User: What chemical problem does this site pose? The target is a 2'-5' RNA ligase family protein from Spirosomataceae, and the binder is a nanobody, both numbered sequentially rather than by an antibody scheme.

Target: MAGVDFGQTDLFGAVPVRCEYYPVLLPDEAGLTEIADIYRLLTDLGVKPSQLTKLSHVSIDGVVCPENDERVTMAIRNFLSTQQPLLIEFSELGYFPGRGGLTLKLGIANSEAIKDFNKEFMTAIGGKVTKLPDLHLTLARYVSSEIWDKMKDTEINLRHCLCSSVAIYKKEYKAKGAYQVSGKVNFGETNF

Starting nanobody: EVQLVESGGGTVQPGGSLRLSCEVSGTTFGIDQMGWDRQAPGKQRELVATIIIRYFEYYADSVKGRFAISRDKDKNTVYLEMNNLKPEDTAVYYCDVGRYDVPDDGPIHSWGQGTQVTVSS

Backbone model:
């Protein structure tokens, strides 16, 4: 049972602001070197470095709760300490339409495994499970259709990677602006 | 909040070399882009070199082959080795670091105070 925290709402104390805590799956070193190769292809075609995603990640669900970075990080760490690094199988290069251009991405072929992981993760940390309808890894934003036409003819060899850690993004609930990183947590490893 | 401490600027003759350093401290989680911009008097600020996702290096055409960016794997320190310096490399050089956010991937940049590089005979 998820705990109800009545101690934070006493008659004489202020209630902490609510925050969104948003873990994202991070590729391991091998995955990042392969993504860097894709970045070289993109910049050779005219994509600017400012358009490239700077934190390579796969987004999943998160939790909205009263601000308590330590408690959230500990809950995430406790769950992940029991988990093996997560296999991501990529599908085809594709895009989402966006303001000012295309958002290039890799789709995820084993999305059901990621959704199952997400369900367990969100249950463990009190998060909300959603459908996650377009799991993906974003490569670049604001890409022209002309660059896409050239890129779609280029063979991309990245087929899978392991995600061995998460970053925790944080924002005050309903606040404008960007998330900030409030932590990073590794998955557990098998010991023999 | 991050703090950037730049060093290594100075005056050299054409053909000379300099090594710039930038140490990043404070809240360093989520820094996945580190790089160098420069601004010459009366010119727009321009990208010199950057490292993204730890493994992707990019250089402006004007410095490619002469400058090398690197970062310490275990520290939040970025370096710029500048070789065969030319008068047109004279500028204030700024260290920059970027944090990236979900779901809006636009960078949050912090810049240093800048360090002057002067190439003159």
């Amino acid at each position: 049972m998820a705990g109800v925290d009545f101690g934070q709402t006493d008659l004489f104390g202020a209630v902490p602001v609510r925050c969104e805590y948003y873990p994202v799956l991070l590729p391991d070193e091998a995955g990042l070197t392969e993504i860097a190769d894709i970045y070289r292809l993109l910049t050779d075609l005219g994509v600017k470095p400012s358009q490239l995603t700077k934190l390579s990640h796969v987004s999943i669900d998160g939790v909205v709760c009263p601000e308590n970075d330590e408690r959230v990080t500990m809950a995430i760490r406790n769950f992940l300490s029991t988990q093996q690094p997560l296999l991501i199988e990529f599908s085809e290069l594709g895009y989402f339409p966006g303001r000012g251009g295309l958002t290039l991405k890799l789709g995820i072929a084993n999305s059901e495994a990621i959704k199952d992981f997400n369900k367990e993760f969100m249950t463990a940390i009190g998060g909300k499970v959603t459908k996650l309808p377009d799991l993906h890894l974003t490569l670049a934003r604001y890409v022209s259709s002309e660059i896409w036409d050239k890129m779609k003819d280029t063979e991309i060899n990245l087929r899978h990677c392991l995600c061995s850690s998460v970053a925790i993004y944080k924002k005050e609930y309903k606040a404008k602006g960007a998330y900030q990183v409030s932590g990073k947590v590794n998955f557990g490893e098998t010991n023999f | 909040e991050v703090q950037l401490v730049e060093s290594g600027g100075g005056t050299v003759q054409p053909g000379g070399s300099l090594r710039l350093s930038c140490e990043v401290s404070g809240t360093t989680f989520g820094i996945d882009q580190m790089g160098w911009d420069r601004q010459a008097p009366g010119k727009q600020r321009e990208l010199v070199a950057t490292i993204i996702i730890r493994y992707f290096e990019y250089y402006a055409d004007s410095v490619k082959g002469r400058f090398a960016i690197s970062r310490d794997k275990d520290k939040n320190t970025v370096y710029l080795e500048m070789n065969n310096l030319k008068p047109e490399d004279t500028a204030v050089y700024y260290c920059d670091v970027g944090r990236y956010d979900v779901p809006d991937d636009g960078p949050i940049h912090s810049w240093g105070q800048g360090t002057q590089v002067t190439v003159s005979s």

Model: The nanobody has to cover nonpolar surface interspersed with charges. Its CDR2 loop meets a helical face running from target Glu29 to Thr43, while CDR3 reaches strands bearing target Tyr22, Val24 and Tyr169. Between them lies the target loop around Lys54. Every structure and outcome here, however plausible, is computed rather than measured.

User: The first trial is Val102→Ile + Asp105→Gly in CDR3. Val102 touches target Tyr22, Val24 and Tyr169, and Asp105 forms a salt bridge with target Arg141. How does this affect the bound state?

Model: It is predicted to be stabilised, and this becomes the baseline. Ile102 meets target Val24, His57 and Tyr169, while Gly105 makes no lasting contact. The larger side chain may fill the nonpolar patch better, though either replacement could be responsible.

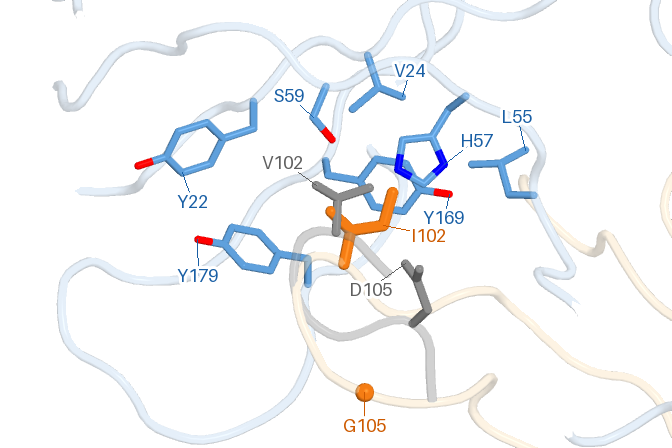
Val102→Ile + Asp105→Gly near target Tyr22, Val24, His57 and Tyr169, with old side chains gray, new ones orange and target residues blue. Each close-up shows one of several predicted models, with close polar atoms joined by dashes; a bond that most other predictions lack is treated as absent in the text.

User: Would I regret ordering Phe56→Ser + Ile102→Lys? Phe56 in CDR2 lies against target Ala36, Tyr39, Arg40, Thr43 and Leu52, and Ile102 has the contacts just described.

Model: Probably; predicted binding gets far worse, with no reliable pose. Serine gives up a broad ring and lysine brings charge to a largely nonpolar patch, so both are suspects.

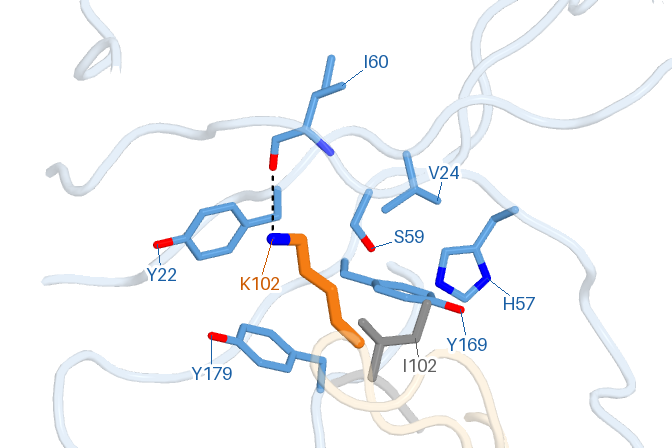
Ile102→Lys near target Val24, His57 and Tyr169.

User: Tyr55 hydrogen-bonds to target Glu29, touches Leu32 and Thr33, and bonds through its backbone to Arg40. Tyr58 rests on target Thr43 and Pro49. Is Tyr55→Lys + Tyr58→Gln worth synthesizing for tighter binding?

Model: No, it is expected to bind far worse, and its placement is uncertain. Flexible polar chains probably cannot reproduce the flat packing of these CDR2 rings.

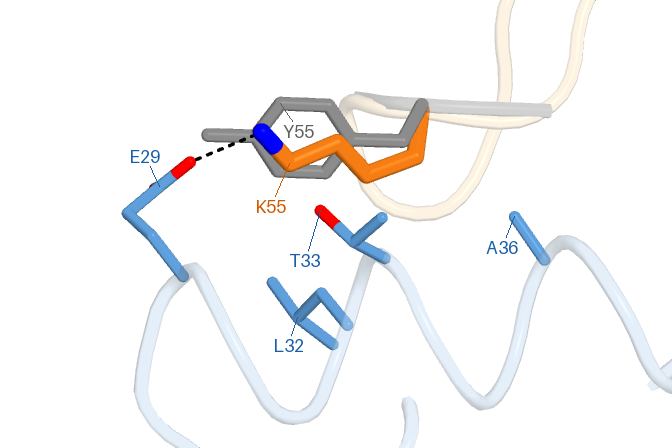
Tyr55→Lys near target Glu29, Leu32 and Thr33.

User: Is Arg54→Thr + Phe56→Gln a gain in affinity? Binder Arg54 pairs with target Glu29, though near the like-charged Lys184, and Phe56 covers the helical face.

Model: No, predicted affinity drops sharply, and no convincing complex forms. A salt bridge and a ring go together, but losing Phe56 is the feature shared with an earlier collapse.

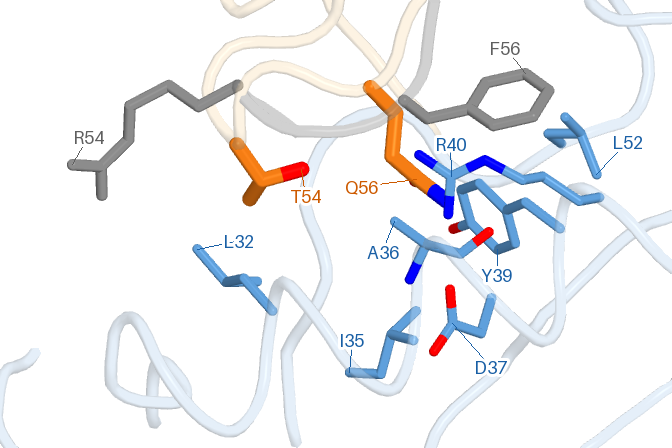
Arg54→Thr + Phe56→Gln laid onto the baseline pose, near target Leu32, Ala36, Tyr39 and Arg40.

User: Phe29 in CDR1 lies along target Val181 to Lys184, and Ile52 in CDR2 touches target Lys54. How does Phe29→Asp + Ile52→Trp fare against the baseline?

Model: It fares far worse in the prediction, without a dependable pose. Aspartate may be costly to bury against the target strand, or tryptophan too bulky beside the loop.

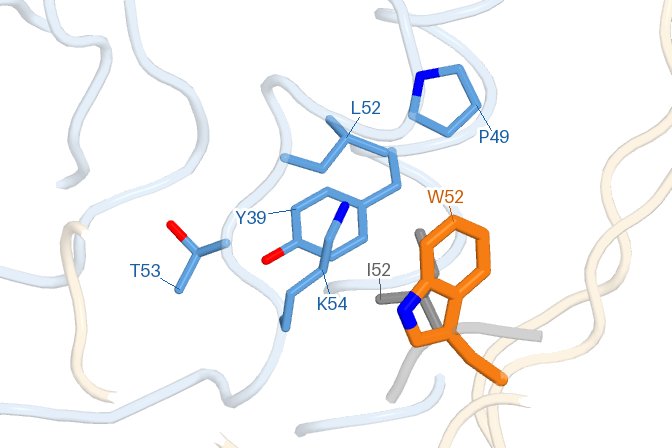
Ile52→Trp near target Tyr39, Pro49 and Lys54.

User: What is the binding outcome of Phe56→Ile + Asp101→Lys? Phe56 spans target Ala36 to Leu52, and Asp101 in CDR3 touches target Ala178.

Model: A large predicted reduction, with no trustworthy pose. Isoleucine is nonpolar but lacks the ring's breadth, so shape may matter, although the charge reversal could also be to blame.

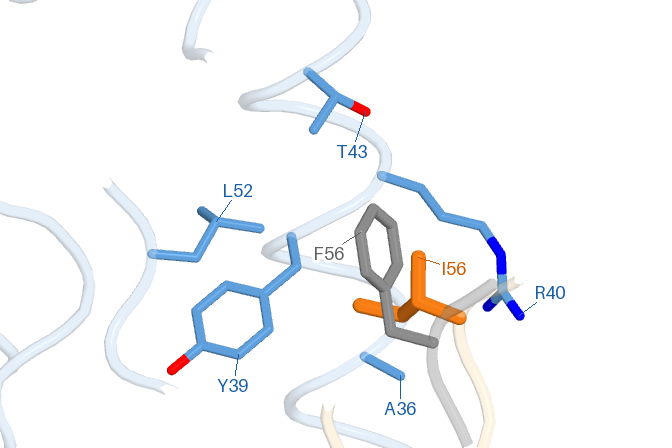
Phe56→Ile near target Ala36, Tyr39, Arg40, Thr43 and Leu52.

User: What does Phe56→Gln + Ile102→Leu do to the bound state? The old residues contact the target's helical face and its Val24, His57 and Tyr169, respectively.

Model: The modelled complex is strongly destabilised and has no settled arrangement. Leucine is a mild change, so suspicion falls mainly on losing Phe56.

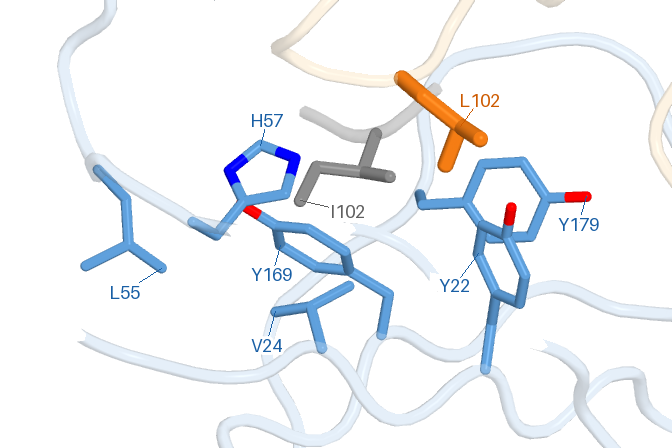
Ile102→Leu near target Val24, His57 and Tyr169.

User: Would I regret Phe29→Ser + Tyr58→Val? Phe29 covers the target strand at Val181, and Tyr58 covers target Thr43 and Pro49.

Model: Probably; computed binding is far worse, and the pose is unresolved. Both side chains shrink, presumably giving up buried surface in separate loops.

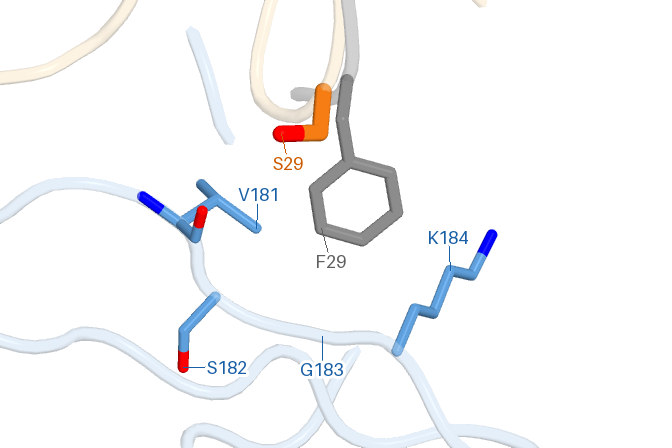
Phe29→Ser laid onto the baseline pose, near target Val181, Ser182, Gly183 and Lys184.

User: Asp32 in CDR1 touches target Leu55, and Arg54 bridges to target Glu29. Is Asp32→Glu + Arg54→Asn worth making?

Model: No, it is predicted to bind worse, though it still docks. Glu32 reaches target Lys54 and Leu55, Asn54 holds no steady contact, and binder Thr50 picks up target Pro49. The contacts don't establish whether the longer acid or the asparagine causes the loss.

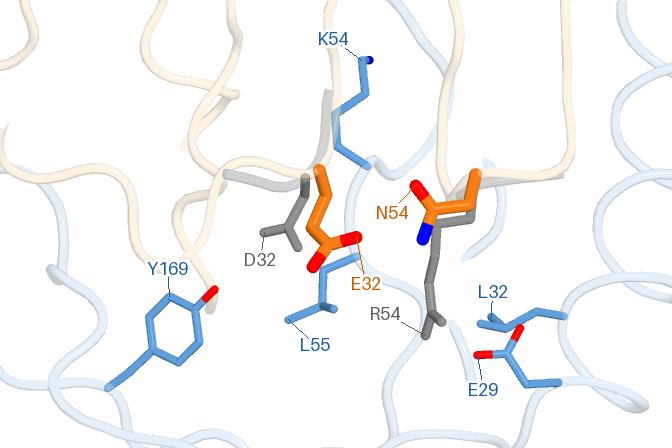
Asp32→Glu + Arg54→Asn near target Glu29, Lys54 and Leu55.

User: Does Arg54→Ala + Tyr58→Arg raise affinity? The old residues meet target Glu29 and target Thr43 and Pro49, respectively.

Model: No, expected affinity falls steeply, and no credible pose emerges. Since the previous variant docks without Arg54, exchanging the Tyr58 ring for a charged chain seems the likelier cause.

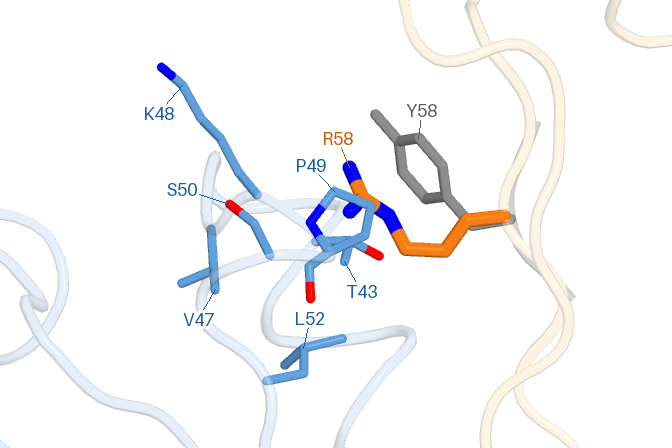
Tyr58→Arg laid onto the baseline pose, near target Thr43, Lys48 and Pro49.

User: How does Asp32→Ser + Pro103→Arg compare with the baseline? Asp32 touches target Leu55, and Pro103 in CDR3 touches target Tyr179.

Model: It fares better in the prediction and becomes the baseline. Ser32 only grazes target Lys54, while Arg103 keeps the Tyr179 contact despite the positive target Lys171 nearby. Binder Ile53 gains contact with target Lys54, and Ile102 gains a backbone hydrogen bond with target His57. The loops may settle better, but neither replacement can be credited alone.

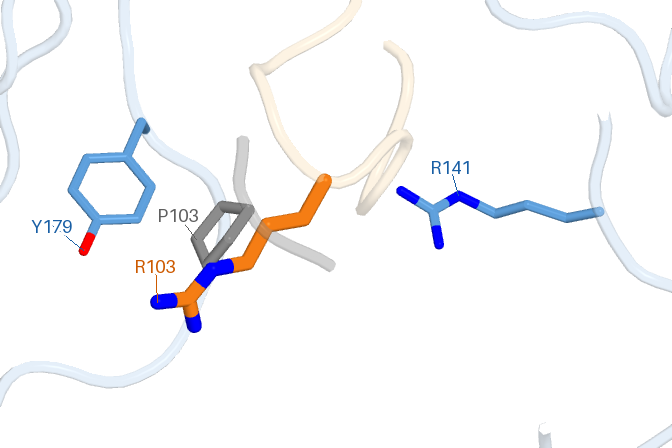
Pro103→Arg near target Arg141 and Tyr179.

User: Ile53 in CDR2 nestles against target Ile35, Ala36, Tyr39 and Lys54, with Phe56 on the same helix. What is the outcome of Ile53→Trp + Phe56→Glu?

Model: A large reduction in predicted binding, with no clear docking. Tryptophan may crowd the helix, while glutamate puts charge where a ring was packed.

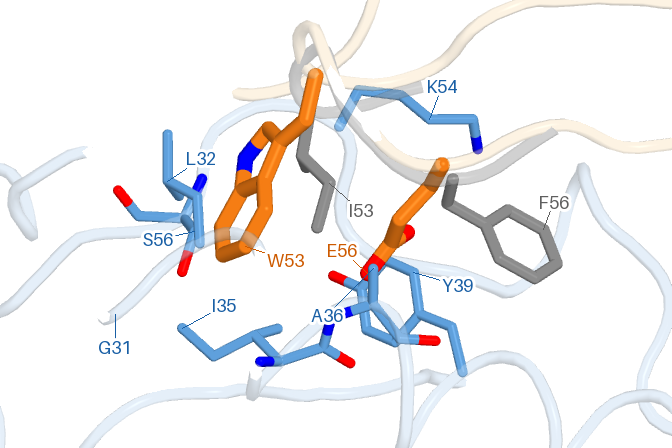
Ile53→Trp + Phe56→Glu laid onto the baseline pose, near target Ile35, Ala36, Tyr39 and Lys54.

User: How does Phe56→Gln + Tyr58→Phe affect the bound state? Both old rings touch target Thr43, with Phe56 also on Tyr39 and Tyr58 on Pro49.

Model: It is predicted to be greatly destabilised, leaving the pose in doubt. Position 58 loses only a hydroxyl, which again points toward Phe56, though that hydroxyl is never tested alone.

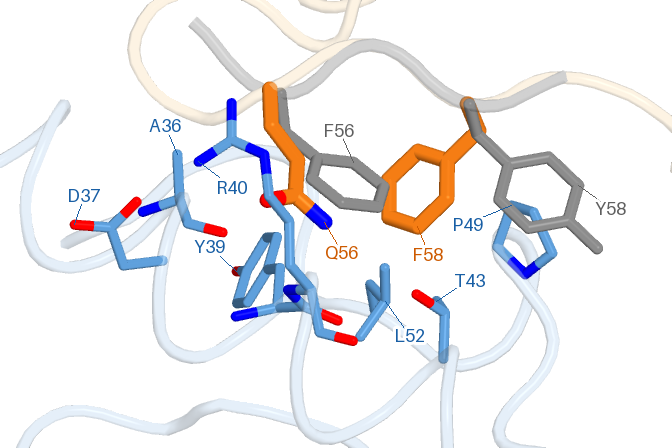
Phe56→Gln + Tyr58→Phe laid onto the baseline pose, near target Tyr39, Arg40, Thr43 and Pro49.

User: Would I regret Phe29→Leu + Pro107→Thr? Phe29 touches target Val181, Gly183 and Lys184, and Pro107 in CDR3 has no stable contact.

Model: No, predicted binding improves, and this becomes the baseline. Leu29 keeps target Val181 and Gly183, and Thr107 brushes target Lys54. Binder Gln33 gains target Lys54, and Tyr100 gains target Thr53 and Leu55, while Asp101 loses its hold on target Tyr179 and Ile102 its bond with target His57. Unlike aspartate or serine, leucine preserves nonpolar cover, and removing proline may let CDR3 adjust. Either could explain the gain.

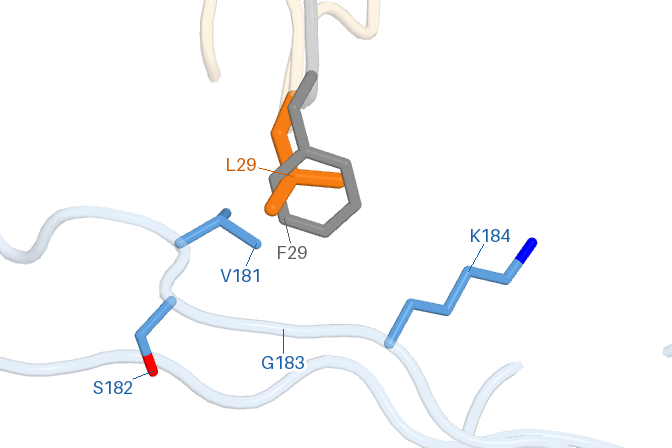
Phe29→Leu near target Val181, Gly183 and Lys184.

User: Gln33 in CDR1 touches target Lys54, and binder Arg54 pairs with target Glu29. Is Gln33→Glu + Arg54→Glu worth synthesizing?

Model: Probably not; predicted binding looks unchanged, so the baseline stays. Glu33 forms a salt bridge with target Lys54, but Glu54 only skims target Leu32, and Tyr55 loses its hydrogen bond to target Glu29. The changes may cancel, or these charge pairs may contribute little.

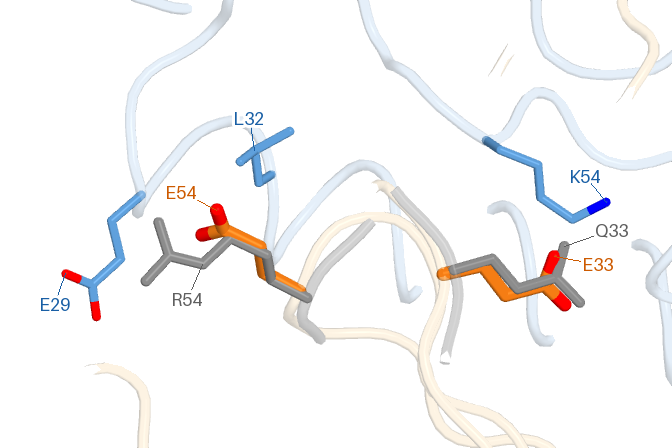
Gln33→Glu + Arg54→Glu near target Glu29, Leu32 and Lys54.

User: Is Arg54→Phe + Ile102→Phe an affinity gain? Arg54 bridges to target Glu29, and Ile102 now touches target Tyr22, Tyr169 and Tyr179.

Model: No, computed affinity is about the same, and neither is kept. Phe54 makes slight contact with target Leu32, while Phe102 retains those tyrosines and adds target Val24. Ser32 gains a hydrogen bond to the target Lys54 backbone, but Tyr100 loses contact with that lysine. The CDR3 patch apparently accepts a ring, and the Arg54 bridge again looks dispensable.

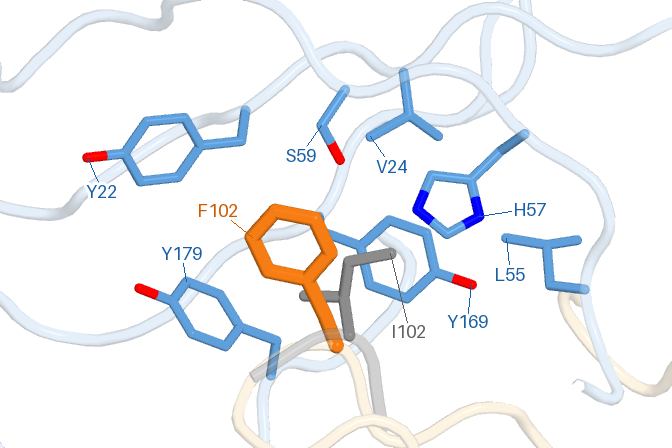
Ile102→Phe near target Tyr22, Val24, Tyr169 and Tyr179.

User: How does Ile52→Trp + Tyr58→Val fare? Ile52 touches target Lys54, and Tyr58 sits on target Thr43 and Pro49.

Model: Far worse, the prediction says, with no secure pose. Crowding at position 52 and lost packing at 58 are both plausible, and each has appeared in another failed pair.

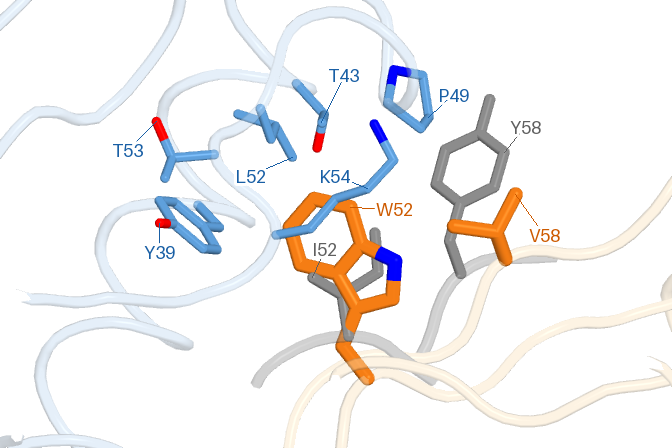
Ile52→Trp + Tyr58→Val near target Thr43, Pro49 and Lys54.

User: Which design is best overall, and what does this target want?

Model: The best carries Phe29→Leu + Asp32→Ser + Val102→Ile + Pro103→Arg + Asp105→Gly + Pro107→Thr. It is predicted to bind far better than the start, with a confidently modelled interface.

Final nanobody: EVQLVESGGGTVQPGGSLRLSCEVSGTTLGISQMGWDRQAPGKQRELVATIIIRYFEYYADSVKGRFAISRDKDKNTVYLEMNNLKPEDTAVYYCDVGRYDIRDGGTIHSWGQGTQVTVSS

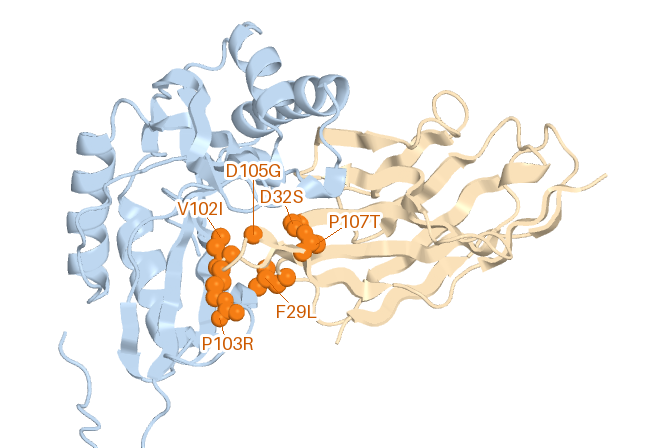
The final complex, with the target pale blue, the binder pale orange and side chains that differ from the start as orange spheres.

The predictions favor keeping CDR2's packing against the target helices. Phe56 has the strongest case, since every variant lacking it loses its pose. Tyr55 and Tyr58 appear to need their rings too, and Ile52 and Ile53 to suit moderate nonpolar bulk, though all this evidence comes from paired replacements.

Elsewhere on the binder, they favor leucine at 29 against target Val181, and isoleucine or phenylalanine at 102 among the target's tyrosines, with Tyr100 along the Lys54 loop. Ser32, Arg103, Gly105 and Thr107 accompany gains without individual proof. Salt bridges seem secondary, as those from binder positions 54 and 105 can be lost without a net predicted penalty.

The predictions argue against replacing the CDR2 rings with small or polar side chains, placing tryptophan at 52 or 53, and putting polar or charged residues on the nonpolar contacts at 29 and 102.